# Mutations in a nanobody against a flagellar FlbD family protein

Our target was a flagellar FlbD family protein from Acidobacteriota, possibly a single domain of it.

Target sequence: MIDLTRLNGHRLILNCDLIRFAEPAPDTTITLVTGEKLIVRESCDELIARMLAWRGSVLRTAWPDAASALFAKTDDLAHKHAHAHPKHDSDC

Starting nanobody, numbered sequentially along the chain: EVQLVESGGGVVQPGGSLRLSCAASGFTLSDFYLYWYRQAAGIERELIASISLKGRTGSVDSVKGRFTISRDNSENTMYLQMNSLRAEDTGLYYCAATDGDYDSPVDKFYWGQGTLVTVSS

The two are predicted to dock like this:
């Protein structure tokens, strides 16, 4: 899901997998897979950046964060602040 | 009712010029976001040029410097001035309009029936 702004300034949360294409001239006109259209205030470059940021956040959660959370839970059966690690300042 | 009617299409030689018109009825063009699209045979409709609500214009790279979109609010008519026409500009040209209707999760577009432009020697 990506955060966009309709022409009237209203917030739009869009499933970016439903975007078929977008055209700049002068504002961005999005065409959905249904053929329906939306005008948004964000540029095509901003649209691409938000789609990349969304996909990047999914990957970070699924791989490194999920692996880190799993290992932390496995090693620390109690909590995230096991007594064996003295580096509290590096987290701050 | 909102209606758009294109006119001014025809047959023209390469390097020639045409001016397309899009007459609006049932609404005021200056309150609407306005577009010209074209459709070549076997190809889906593509955006050519637009005018924003504030009157800013834009066009796609393939026609930039050759096509100019404009409107005349006193005649409630939008125009597409097409210069230095090429064979690849042949197609059915449509005007379109939307007011960014907020009653729907998508914008409603109104379309004309199209006017044919043929660029051939």
């Amino acid at each position: 899901m990506i955060d966009l702004t309709r022409l009237n300034g209203h917030r739009l949360i869009l499933n970016c997998d439903l975007i078929r294409f977008a055209e700049p001239a002068p504002d961005t006109t999005i065409t959905l897979v249904t053929g329906e259209k939306l005008i948004v205030r964000e540029s095509c470059d901003e649209l691409i950046a938000r789609m990349l940021a969304w996909r990047g956040s999914v990957l970070r959660t699924a791989w490194p964060d999920a692996a880190s959370a799993l290992f932390a839970k496995t090693d620390d059966l109690a909590h995230k602040h096991a007594h064996a690690h003295p580096k509290h300042d590096s987290d701050c | 009712e909102v209606q758009l009617v294109e006119s001014g299409g025809g047959v023209v030689q390469p390097g020639g010029s045409l001016r397309l018109s899009c007459a609006a009825s049932g609404f005021t063009l200056s309150d609407f976001y306005l577009y010209w699209y074209r459709q070549a045979a076997g190809i889906e409709r593509e955006l050519i040029a637009s005018i924003s609500l504030k009157g800013r214009t834009g066009s796609v790279d393939s026609v930039k410097g050759r096509f100019t979109i404009s409107r005349d609010n006193s005649e409630n008519t939008m125009y597409l001035q097409m210069n230095s026409l090429r064979a690849e500009d042949t197609g059915l040209y449509y005007c379109a309009a939307t007011d960014g209707d907020y009653d729907s999760p998508v914008d409603k577009f109104y379309w004309g029936q199209g006017t044919l432009v043929t660029v051939s020697s």

Every structure and effect here came from comparing computed models, and none was measured.

## T to A at position 98

Once T to A at position 98 was in place in CDR3, the binder was predicted to hold the target more tightly. The threonine had only grazed the target's I39, and the alanine did the same, so the contacts did not explain the gain. This variant became the current lead.

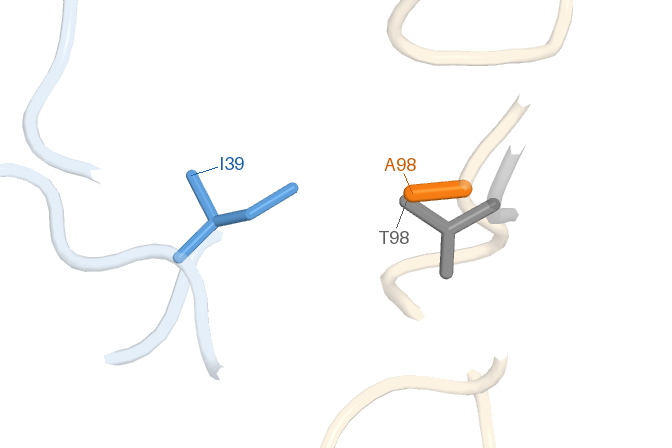
T to A at position 98, with the old side chain in gray, the new one in orange and the target's I39 in blue. Each close-up shows one of several predicted models, with close polar atoms joined by dashes; some don't hold up in repeat predictions, and the text doesn't count them.

## V to F at position 106

For V to F at position 106, also in CDR3, the predicted change in binding was a decrease. Valine had rested against the target's E36, while phenylalanine reached its L32 and L38 too, and the binder's D107 picked up contact with the target's I39. But over in the framework, the binder's L47 lost its backbone hydrogen bond to the target's E23. Perhaps the ring made room for itself by shifting the binder. The current lead kept valine.

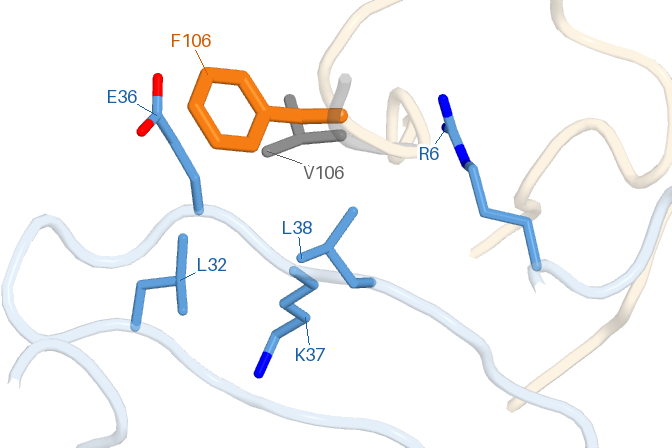
V to F at position 106, with target residues R6, L32, E36, K37 and L38.

## Y to R at position 33

In the variant with Y to R at position 33, in CDR1, the modelled interaction was weakened. Consider what that tyrosine had been doing: it lay against the target's L7, P26, D27 and I39, and hydrogen-bonded to the backbone and side chain of that D27. With arginine, the binder could not be placed reliably. A positive charge near an aspartate was apparently no substitute for a ring carrying a hydroxyl, and tyrosine stayed.

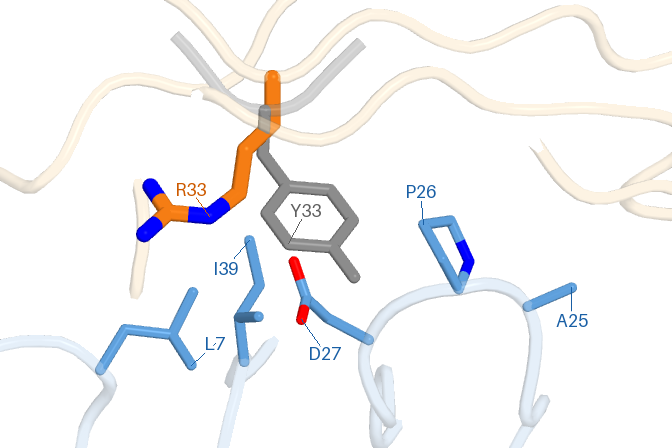
Y to R at position 33, with target residues L7, A25, P26, D27 and I39.

## F to Y at position 109

Upon mutation of F to Y at position 109, in CDR3, the complex was predicted to form far less readily. Phenylalanine had leaned on the target's K37, whose long hydrocarbon stem can suit a nonpolar ring. Tyrosine added just a hydroxyl, yet no trustworthy arrangement of the complex emerged. That polar group may have lacked room or a partner. The mutation was dropped.

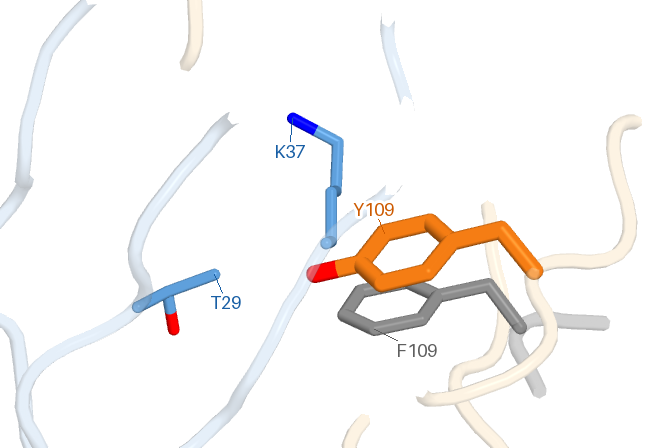
F to Y at position 109, with target residues T29 and K37.

## Y to F at position 33

The next mutation was Y to F at position 33, and the outcome was a steep decline in predicted binding. This kept the CDR1 ring but removed the hydroxyl available for hydrogen bonding to the target's D27, and the binder's placement became uncertain. Taken with the arginine variant, it suggested that the site needed ring and hydroxyl together. Tyrosine again remained.

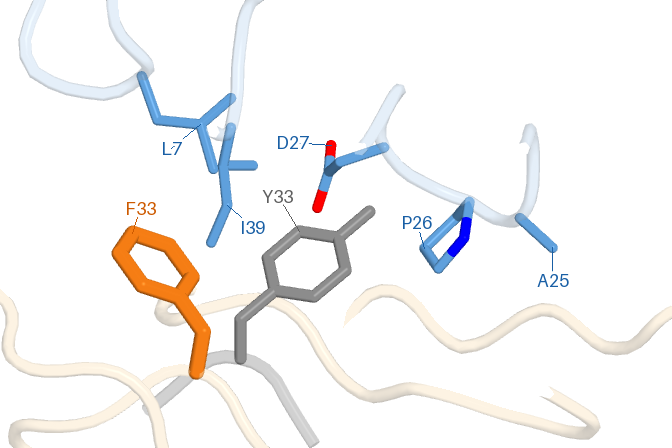
Y to F at position 33, with target residues L7, A25, P26, D27 and I39.

## K to D at position 54

With K to D at position 54, in CDR2, the binder was expected to grip the target more tightly. Neither residue made any lasting contact with the target. Reversing the charge might have influenced the loop's shape or longer-range electrostatics, but the contacts gave us no answer. D54 joined A98 in the current lead.

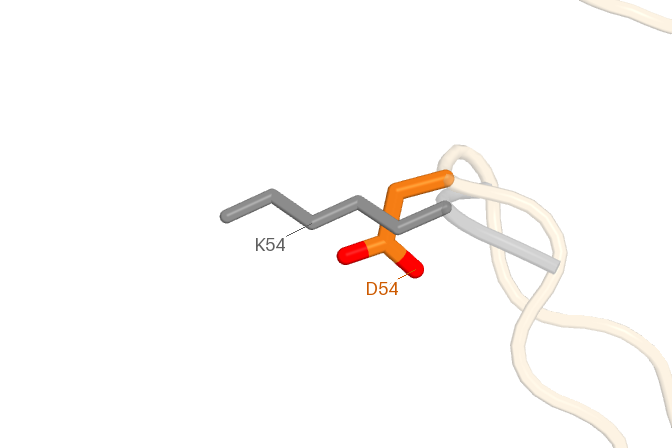
K to D at position 54, with no target residue near enough to be drawn.

## R to S at position 56

For R to S at position 56, in CDR2, computed binding went down. Arginine had lain against the target's P26 and formed a salt bridge with its D27. The short, neutral serine only brushed that proline and lost the bridge. The binder's L53 gained contact with the target's L7, seemingly too little to compensate, and the current lead kept arginine.

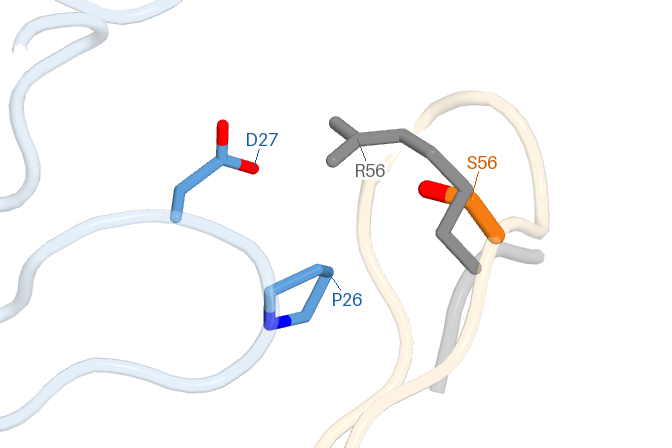
R to S at position 56, with target residues P26 and D27.

## D to Y at position 107

In the variant with D to Y at position 107, in CDR3, the predicted strength of the interaction was roughly preserved. Aspartate had made a salt bridge with the target's R6 and a hydrogen bond to the backbone of its I39. Tyrosine gave those up and packed against I39 instead, keeping the contact with the target's L38 and the backbone-to-backbone hydrogen bond with its K37.

The neighbours adjusted too. The binder's P105 settled against the target's R6 and L12, and the binder's V106 against the target's L38. Meanwhile, the binder's Y102 came away from the target's R6 and N8, and V106 lost its backbone hydrogen bond to that arginine. Gains and losses plausibly cancelled, and the current lead was unchanged.

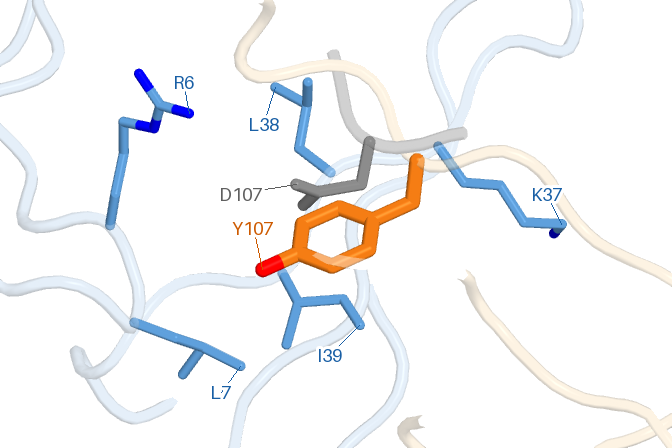
D to Y at position 107, with target residues R6, L7, K37, L38 and I39.

## S to R at position 50

Then came S to R at position 50, in CDR2, and the result was a large drop in predicted affinity. Serine had hydrogen-bonded to the backbone of the target's A25. With arginine there was no convincing docked structure, possibly because so long a side chain could not fit that close to the target's main chain. Serine was retained.

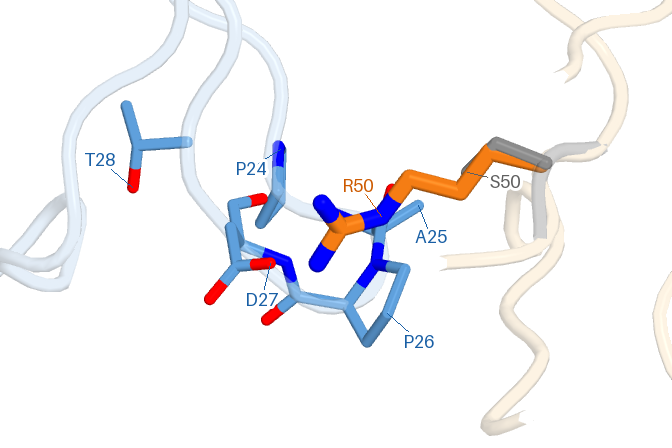
S to R at position 50, with the variant laid onto the earlier design's pose and target residues P24 to T28 drawn.

## R to H at position 56

Once R to H at position 56 was introduced, the binder was modelled as binding much more loosely. Histidine only skimmed the target's P26 and made no salt bridge with its D27, although the binder's V106 gained contact with the target's L38. Being shorter and mostly uncharged, histidine probably could not do arginine's job. It was not carried forward.

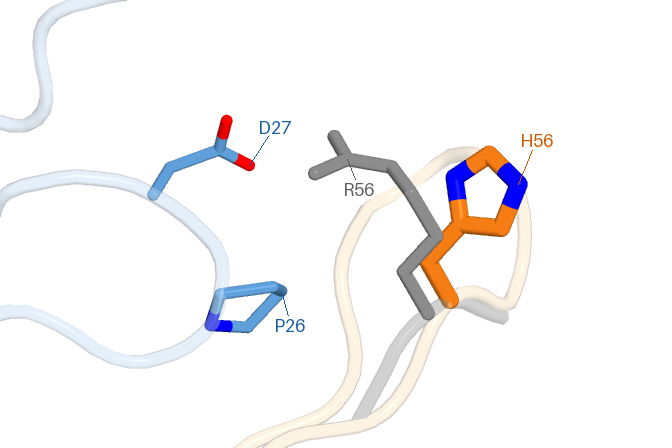
R to H at position 56, with target residues P26 and D27.

## Y to W at position 35

For Y to W at position 35, in CDR1, the prediction was a sharp decrease in binding. Tyrosine had hydrogen-bonded to the target's T29 and nestled against both that residue and the target's I39. Tryptophan left the binding geometry unresolved. We could suspect its extra bulk or the missing hydroxyl, but this variant did not separate them. The current lead kept tyrosine.

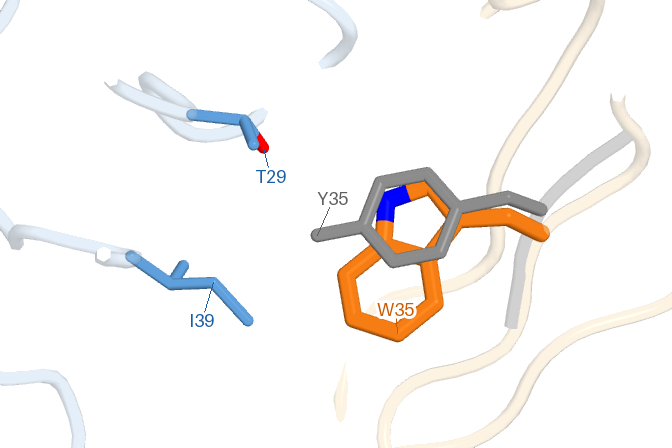
Y to W at position 35, with target residues T29 and I39.

## R to D at position 56

In the variant with R to D at position 56, the computed interaction was greatly weakened. Arginine's contacts with the target's P26 and D27 vanished, and aspartate made no consistent ones of its own. Elsewhere, the target's L38 lost contact with the binder's D107 and gained it with the binder's V106. Repulsion from the target's D27 may have compounded the loss of the salt bridge. Arginine stayed, with serine, histidine and aspartate all pointing to a need for reach and positive charge.

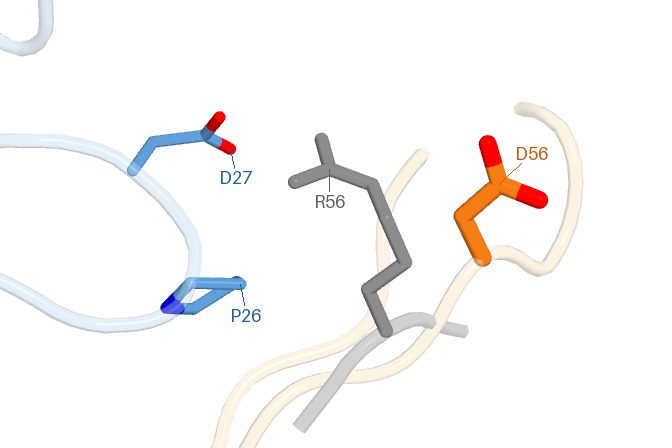
R to D at position 56, with target residues P26 and D27.

## S to V at position 50

Upon mutation of S to V at position 50, the complex was expected to form much less readily. Valine had no hydroxyl to offer the backbone of the target's A25, and the binder found no well-defined position. Since even this modest, branched side chain fared badly, as arginine had, space here was probably tight. The mutation was set aside.

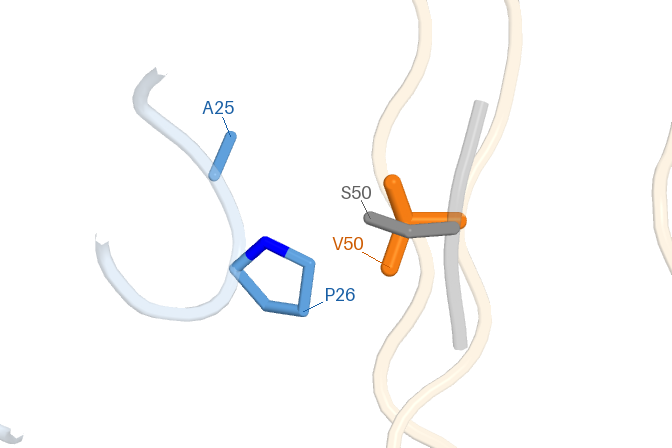
S to V at position 50, with target residues A25 and P26.

## D to W at position 107

Another mutation was made in CDR3, D to W at position 107, and the outcome for predicted binding was an improvement. Like tyrosine, tryptophan gave up aspartate's salt bridge to the target's R6 and hydrogen bond to its I39, while keeping the backbone pairing with its K37. But the larger ring covered the target's L7 as well as its L38 and I39.

Along the loop, the binder's D101 took over the salt bridge with the target's R6 and gained a backbone hydrogen bond to its N8. The binder's Y102 stopped packing against those residues, but replaced the binder's V106 in making a backbone hydrogen bond to R6. Wider hydrophobic coverage and these replacement polar contacts may explain why tryptophan did what tyrosine had not. The current lead now carried A98, D54 and W107.

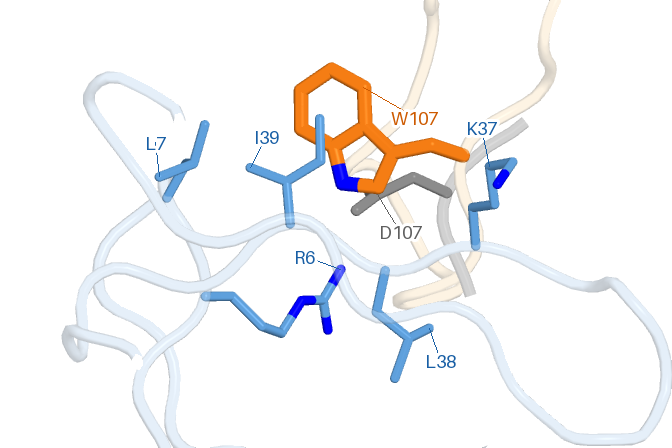
D to W at position 107, with target residues R6, L7, K37, L38 and I39.

## S to D at position 50

With S to D at position 50 in place, the binder was predicted to hold the target far more loosely. In the current lead, serine made only glancing contact with the target's A25 and P26, yet aspartate left no dependable model of the complex. So a lost hydrogen bond was unlikely to be the whole story at this position. Crowding fitted arginine, valine and aspartate alike, perhaps worsened here by burying a charge. Serine stayed.

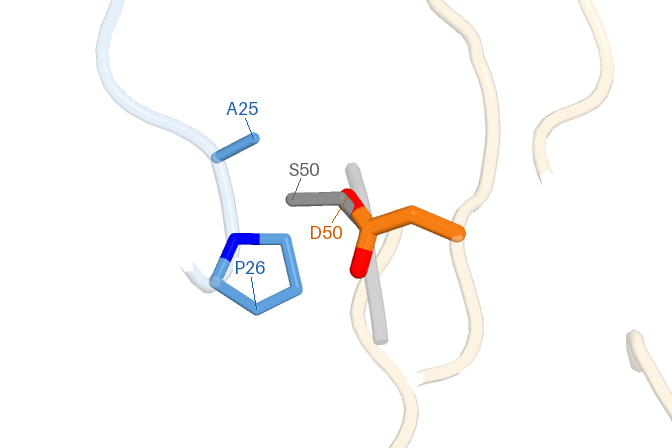
S to D at position 50, with target residues A25 and P26.

## D to A at position 101

For D to A at position 101, in CDR3, modelled binding fell steeply. By now this aspartate had a substantial role: it formed the salt bridge with the target's R6, hydrogen-bonded to the backbone of its L7 and N8, and held that N8 through packing and its own backbone as well. Alanine kept no stable contact with the target. Losing that polar network was the likely cost, and the current lead kept aspartate.

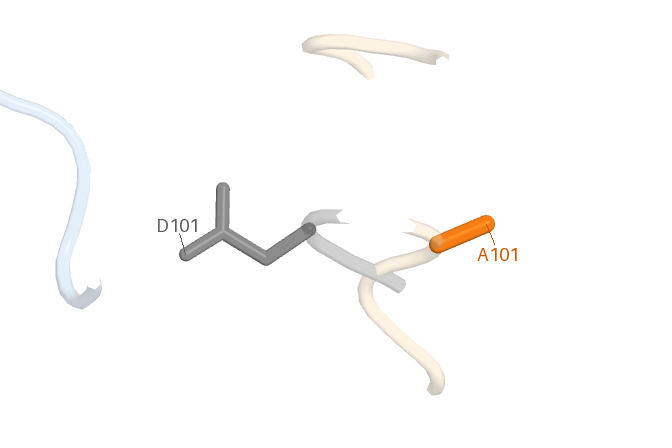
D to A at position 101, with the old binder laid onto the new pose and no target residue near enough to be drawn.

## D to V at position 101

In the variant with D to V at position 101, the predicted interaction was severely weakened. Valine offered more hydrophobic surface than alanine, but it too failed to engage the target, losing aspartate's links to the target's R6, L7 and N8. This suggested that the carboxylate was what mattered, and valine was not kept.

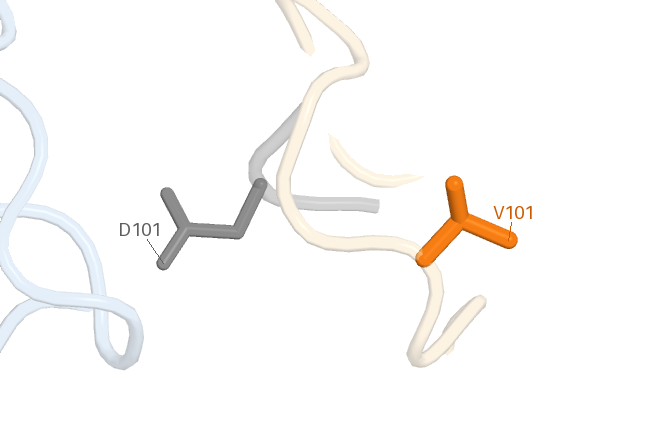
D to V at position 101, with the old binder laid onto the new pose and no target residue within drawing range.

## S to K at position 52

Upon mutation of S to K at position 52, in CDR2, the complex was predicted to form far less readily. Serine had sat lightly beside the target's P26 and D27. You might have expected lysine to pair with that aspartate, but the binder could no longer be positioned with confidence. The long side chain may have crowded a target loop already held by the binder's Y33 and R56. Serine remained.

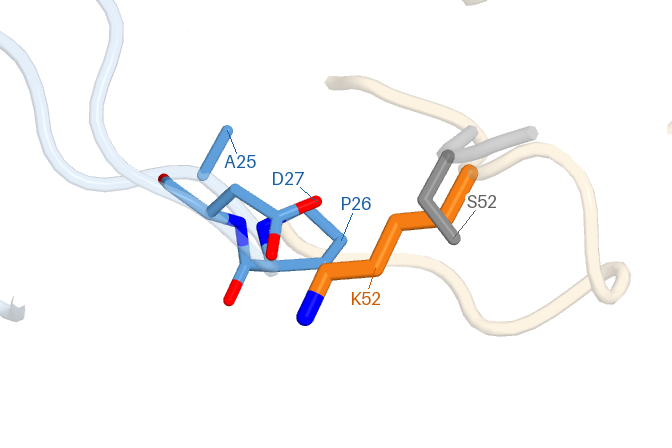
S to K at position 52, with the variant laid onto the earlier design's pose and target residues A25, P26 and D27 drawn.

## T to A at position 98, K to D at position 54 and D to W at position 107 together

The best design in this ranked series combined these three mutations. Its predicted binding was far better than that of the starting nanobody, although confidence in its modelled interface was only moderate.

Final sequence: EVQLVESGGGVVQPGGSLRLSCAASGFTLSDFYLYWYRQAAGIERELIASISLDGRTGSVDSVKGRFTISRDNSENTMYLQMNSLRAEDTGLYYCAAADGDYDSPVWKFYWGQGTLVTVSS

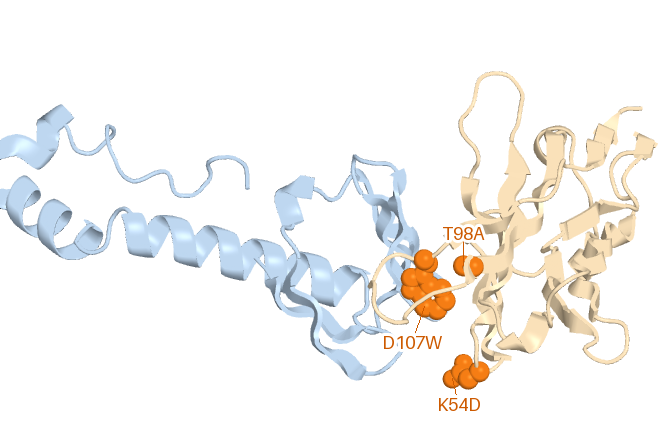
The whole final complex, with the target in pale blue, the binder in pale orange and the side chains that differ from the start as orange spheres.

So what did this target want from a binder? In CDR3, the predictions favored tryptophan at 107 over the target's hydrophobic L7, L38 and I39, with aspartate at 101 facing its R6 and N8. They also favored a compact valine at 106 and phenylalanine at 109, the latter against the target's K37.

Around the target's P26 and D27, they favored tyrosine at binder position 33, the long, positive arginine at 56, and small serines at 50 and 52, while another tyrosine at 35 met the target's T29. Alanine at 98 and aspartate at 54 were preferred for reasons the contacts did not reveal. The binder's framework also took part, with E44 meeting the target's R20, and Y37 and L47 meeting the target's E23, though no variant tested those positions.

The things to avoid, by these predictions, were larger side chains at binder positions 35, 50, 52 and 106, loss of the charge at 56 or 101, and swapping tyrosine and phenylalanine at 33 or 109, where a single hydroxyl made a large difference.